Scientist: The target is arsenate reductase from Gemmatimonadota, with this sequence: MADGAGEGVEVYWLPHCSTCVKAVAYLREKGVPIRGLRDLKAQPLSGDEVRDLANRVGGAEKLFSRRAMKYRKRGLHEQDLSEDDLRRLMAEEYTFVTRPVIVRGERATAGFSAKRIDELVR

The starting minibinder is: QFIFDAHLIAFKDFLKKNPKKSKEFVKDFKLEFDFIEKEEGEKPSADEAKEIVFETFNDVFEDDNEDMLEVLMGIDEEDLKNFMLELMKKQ

Colleague: All the structures and changes in binding here are computed, and none is confirmed by measurement.

Scientist: The first step is Leu31→Ala, in the binder's second helix. What happens?

Colleague: It ranks about the same, so the start remains the working design. Alanine removes most of a hydrophobic side chain, but neither version has a reliable placement on the target, leaving no contacts to compare.

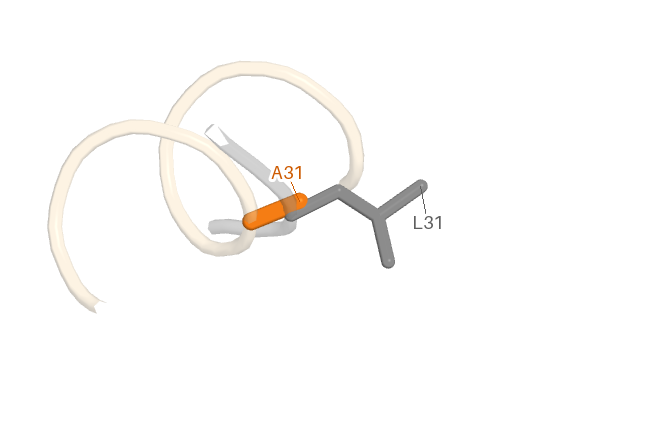
Leu31→Ala has no target residue near enough to draw; close-ups show old side chains in gray, new ones in orange and target residues in blue. Here and below, any dashes link polar atoms that lie close in one sampled model; only those that persist from model to model count as bonds in the text.

Scientist: What about combining Glu32→Asn in helix 2, Asp47→Ala and Asp59→Lys in helix 3, and Glu77→Asp in helix 5?

Colleague: That set is expected to reduce affinity and is dropped. It makes the binder less negative, but the binding geometry is uncertain and no single mutation can be blamed.

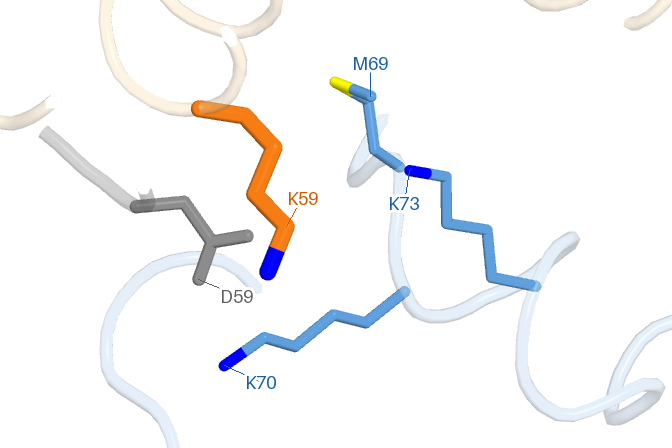
Asp59→Lys is shown with target Met69, Lys70 and Lys73.

Scientist: And Glu51→Lys, in helix 3?

Colleague: It ranks worse, so glutamate stays. The charge reversal may be responsible, though there are no dependable contacts to show it.

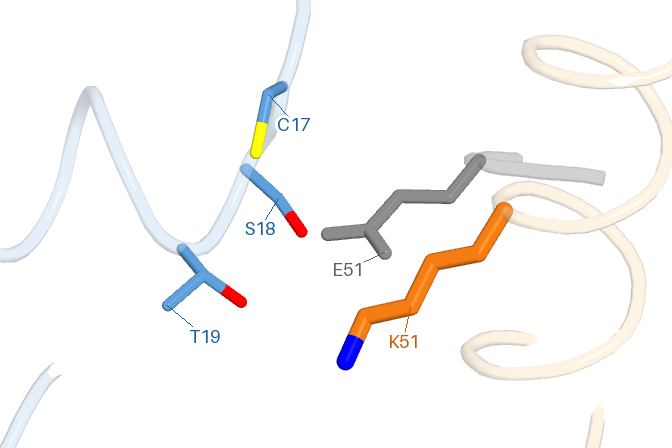
Glu51→Lys appears beside target Cys17, Ser18 and Thr19.

Scientist: How does Phe54→Met fare, in the same helix?

Colleague: Predicted affinity is essentially unchanged, and phenylalanine stays. A flexible hydrophobic chain replaces the ring, with the binder's placement still unresolved.

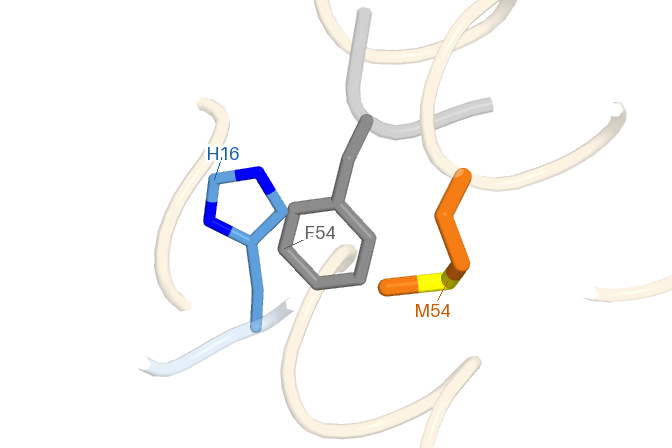
Phe54→Met is drawn with target His16.

Scientist: What does Glu77→Asp do alone?

Colleague: It ranks level with the working design and isn't kept. The acid gets shorter, and the binder still has no clear site.

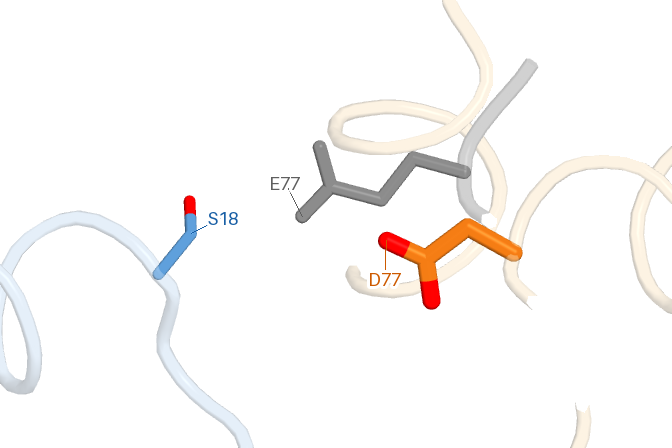
Glu77→Asp is shown near target Ser18.

Scientist: Back in helix 3, what about Glu51→Ile?

Colleague: This is predicted to destabilize the complex and is set aside. Isoleucine's side chain offers neither charge nor hydrogen bonds, though the model is too uncertain to identify a lost partner.

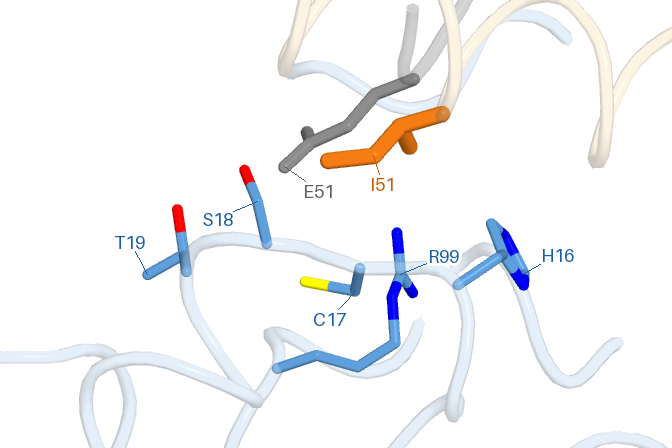
Glu51→Ile appears with target His16, Cys17, Ser18, Thr19 and Arg99.

Scientist: And an aromatic there, Glu51→Phe?

Colleague: It ranks worse. Positive, branched and aromatic replacements all trail glutamate, which suggests that its carboxylate matters. Binder Glu51 stays.

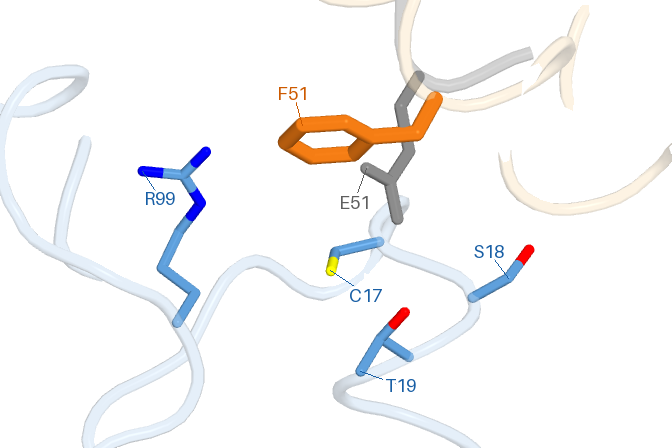
Glu51→Phe is drawn with target Cys17, Ser18, Thr19 and Arg99.

Scientist: What follows from Asp59→Gln, further along helix 3?

Colleague: It is expected to reduce affinity, so aspartate remains. Glutamine is polar but neutral, so the lost charge could be the cause, although no reliable contacts support that yet.

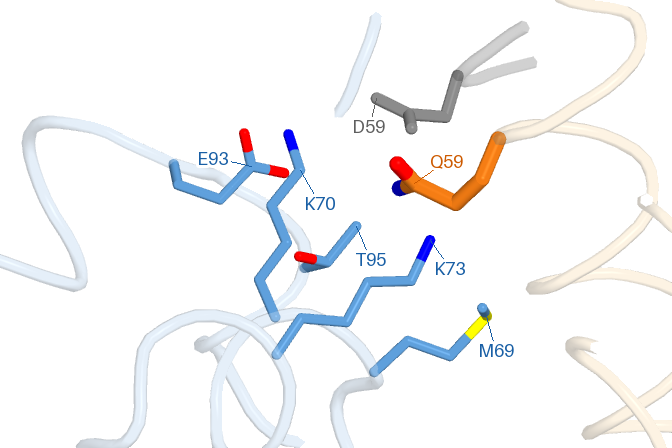
Asp59→Gln is shown with target Met69, Lys70, Lys73, Glu93 and Thr95.

Scientist: How about Phe35→Leu, in helix 2?

Colleague: Leucine ranks worse and is discarded. The ring may provide a better packing surface, but neither version is placed firmly enough to tell.

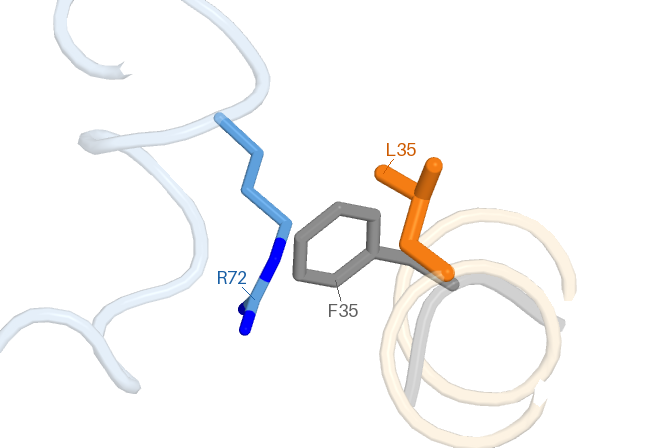
Phe35→Leu appears beside target Arg72.

Scientist: What does Glu32→Asn do by itself?

Colleague: It ranks far better and becomes the working design. The binder now adopts a well-defined position, with its Asn32 against target Met69. A neutral amide plausibly suits that hydrophobic neighbour better than a charged carboxylate, which is costly to take out of water. Its companions in the earlier combination apparently masked the benefit.

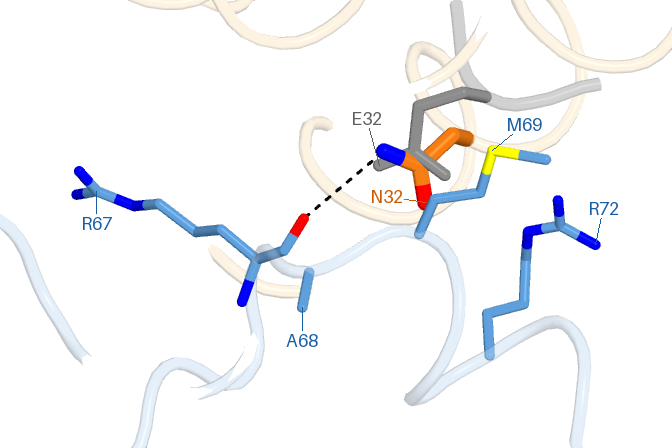
Glu32→Asn is drawn with target Arg67, Ala68, Met69 and Arg72.

Scientist: From there, what about Glu77→Thr in helix 5?

Colleague: Predicted stability hardly moves, and glutamate stays. It rests against target Ser18 and hydrogen-bonds to it, whereas threonine only grazes it. That bond seems to add little.

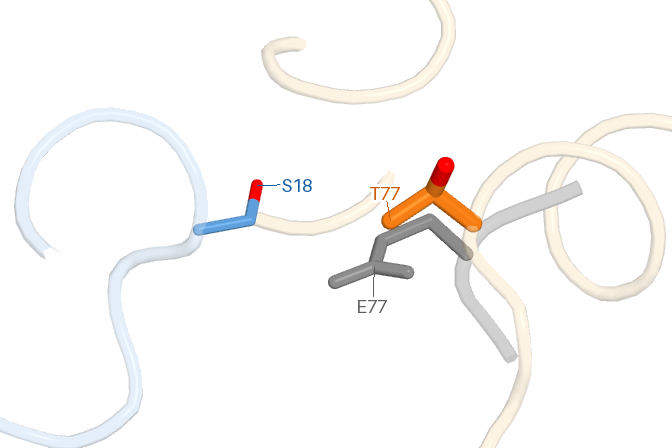
Glu77→Thr is shown beside target Ser18.

Scientist: And Asp28→Tyr, in helix 2?

Colleague: This step is predicted to destabilize the complex greatly and is rejected. Binder Asp28 forms a salt bridge with target Lys73. Bulky, neutral tyrosine cannot replace that pairing, which may be why the binder's placement becomes uncertain.

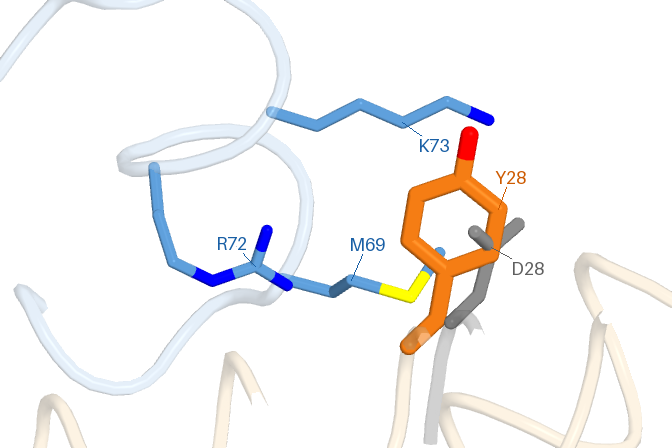
Asp28→Tyr appears with target Met69, Arg72 and Lys73.

Scientist: Suppose Asn32→Asp, Asp47→Ala and Phe54→Val come together with Leu87→Glu in helix 5?

Colleague: They rank far worse, and none is kept. Beforehand, binder Asn32 touches target Met69, binder Asp47 touches target Ser18 and pairs with target Lys22, and binder Phe54 lies against target His16. Binder Leu87 has no consistent partner. Afterwards, no clear binding arrangement remains. Returning a charge to position 32 is a plausible cause, but this step doesn't isolate it.

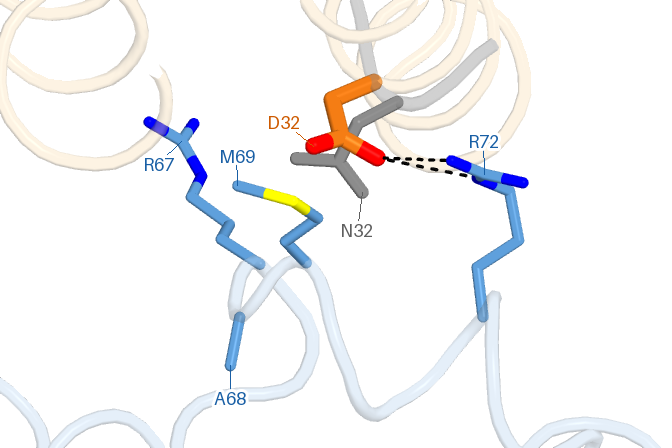
Asn32→Asp is drawn with target Arg67, Ala68, Met69 and Arg72.

Scientist: What about Leu69→Lys, in the binder's fourth helix?

Colleague: No real change in affinity is expected, so leucine stays. It makes no lasting target contact here, while lysine brings a positive charge near target Lys41. Perhaps these flexible side chains can ease the repulsion.

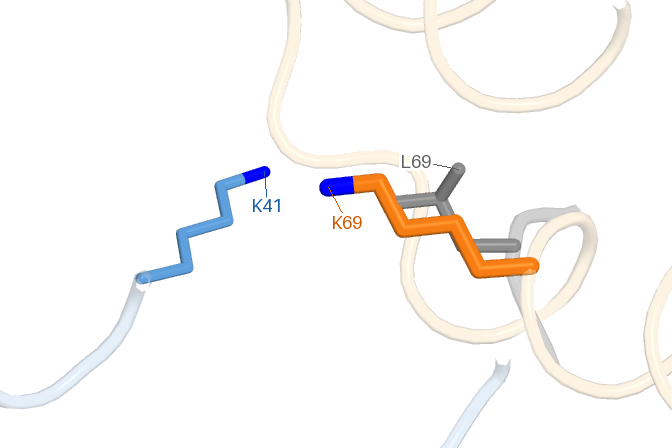
Leu69→Lys is shown near target Lys41.

Scientist: How does Leu31→Phe do, in helix 2?

Colleague: It is expected to reduce affinity sharply and is dropped. Leucine just brushes target Arg72, and with phenylalanine the binder loses its defined position. The ring may crowd the interface, which would fit the smaller alanine making no difference, albeit in the starting design.

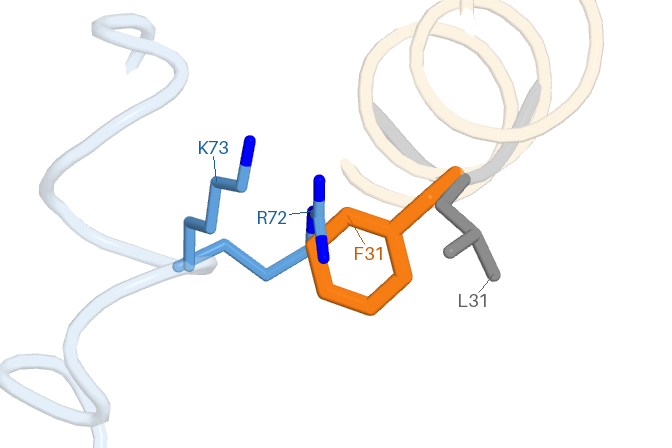
Leu31→Phe is overlaid on the earlier design's pose, with target Arg72 and Lys73.

Scientist: And Asp28→Glu, a helical turn away?

Colleague: That is predicted to stabilize the complex and joins the working design. The salt bridge moves from target Lys73 to target Arg72, and the side chain now also lies against target Met69. The extra methylene seems to add useful reach while preserving the charge that tyrosine lacks.

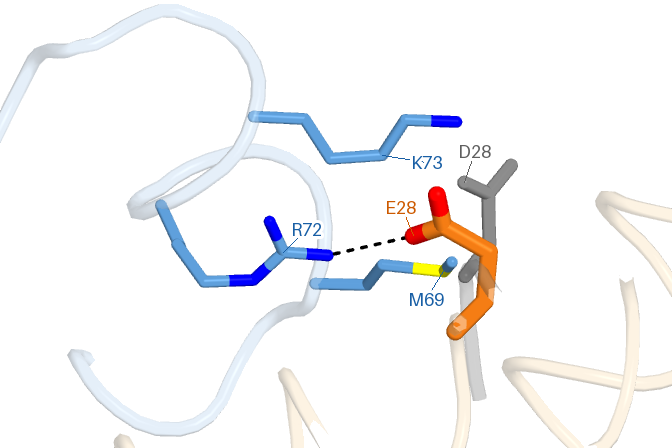
Asp28→Glu appears with target Met69, Arg72 and Lys73.

Scientist: What about Glu28→Arg and Leu31→Val in helix 2, with Asp47→Asn and Asp59→Ser in helix 3?

Colleague: The combination ranks far worse and is discarded. In the working design, binder Glu28, Asp47 and Asp59 pair with target Arg72, Lys22 and Lys73, respectively. Binder Glu28 and Asp59 also touch target Met69, and binder Leu31 leans on target Arg72. The variant has no dependable placement. Removing acids and adding arginine opposite a positive surface probably hurts, though the individual effects can't be separated.

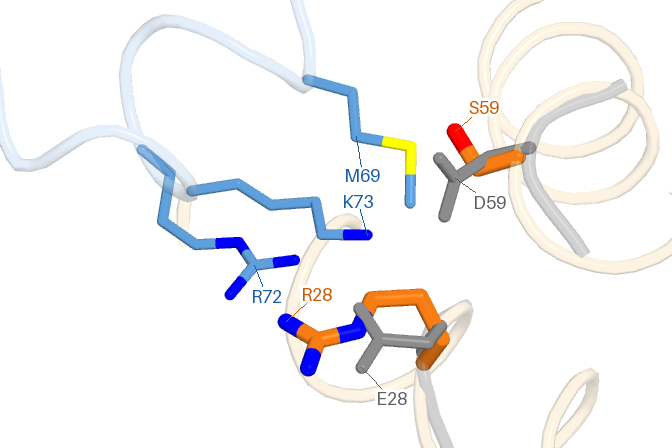
Asp59→Ser and Glu28→Arg are overlaid on the earlier design's pose, with target Met69, Arg72 and Lys73.

Scientist: What about Asn32→Gln in helix 2, Glu48→Asp and Phe54→Val in helix 3, and Met73→Ser in helix 4?

Colleague: Together they are expected to enhance affinity, and all enter the working design. Binder Gln32 keeps asparagine's contact with target Met69 and its hydrogen bond to target Arg72, and adds a hydrogen bond to the backbone of target Arg67. Binder Asp48 retains the salt bridge to that same Arg67 but loses glutamate's packing. The smaller Val54 and Ser73 of the binder only skim target His16, which their predecessors press against.

Elsewhere, binder Glu51 gains a hydrogen bond to the backbone of target Thr19, binder Thr56 meets target Met69, and binder Glu70 meets target His16. Binder Glu28 loses its contact with target Met69. The longer amide and this resettling may both help, but no one mutation can take the credit.

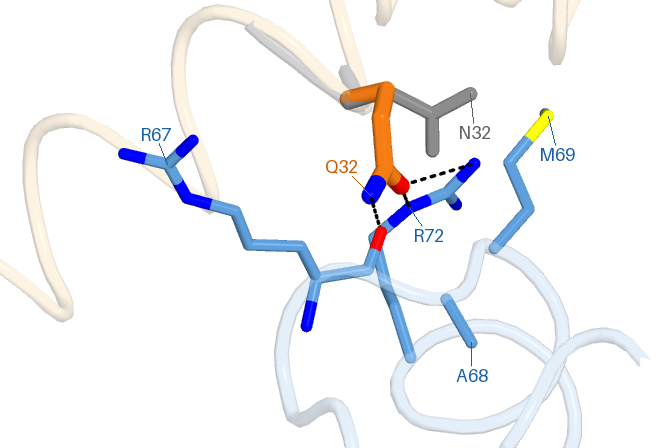
Asn32→Gln is drawn with target Arg67, Ala68, Met69 and Arg72.

Scientist: And Asp47→Ala alone, in helix 3?

Colleague: It ranks about the same, so aspartate stays. Its salt bridge with target Lys22 gives way to a glancing contact, suggesting that this pairing is dispensable here.

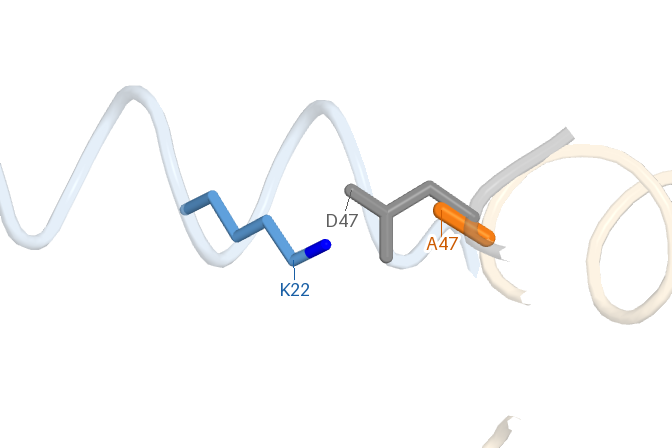
Asp47→Ala is shown beside target Lys22.

Scientist: Which design is best overall?

Colleague: The one carrying Asp28→Glu, Glu32→Gln, Glu48→Asp, Phe54→Val and Met73→Ser. It ranks far better than the start and has a confidently predicted interface. Its sequence is: QFIFDAHLIAFKDFLKKNPKKSKEFVKEFKLQFDFIEKEEGEKPSADDAKEIVVETFNDVFEDDNEDMLEVLSGIDEEDLKNFMLELMKKQ

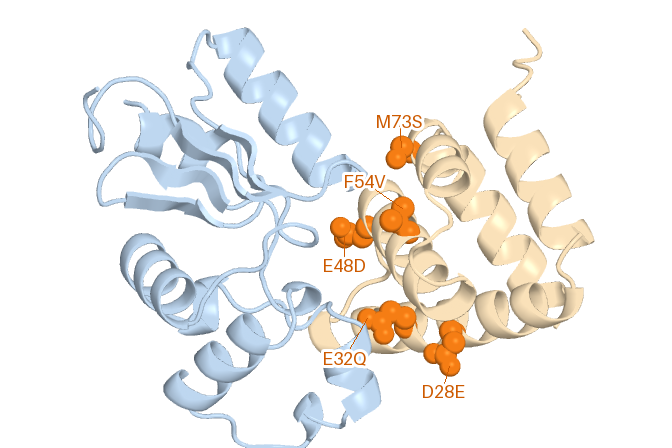
The final complex shows the target in pale blue and the binder in pale orange, with side chains that differ from the start as orange spheres.

Scientist: So what does this target want from a binder?

Colleague: The predictions favor an acidic face on helices 2 and 3, opposite the target's positive residues. Binder Glu28 pairs with target Arg72, binder Glu40 and Asp48 with target Arg67, binder Glu55 with target Arg99, and binder Asp59 with target Lys73. In the following loop, binder Asp63 pairs with target Lys41. Of these acids, single mutations support only those at 28 and 59.

They also favor a neutral amide at binder position 32, beside target Met69, and glutamate at binder position 51, hydrogen-bonding to target Ser18 and the backbone of target Ser18 and Thr19. An aromatic ring suits binder position 35, against target Tyr71, Arg72 and His77. Binder positions 47, 54, 69 and 77 look more tolerant.

The changes to avoid, on these predictions, are an acid at binder position 32, a bulky ring at 31, leucine in place of the ring at 35, and loss of the negative charge at 28, 51 or 59.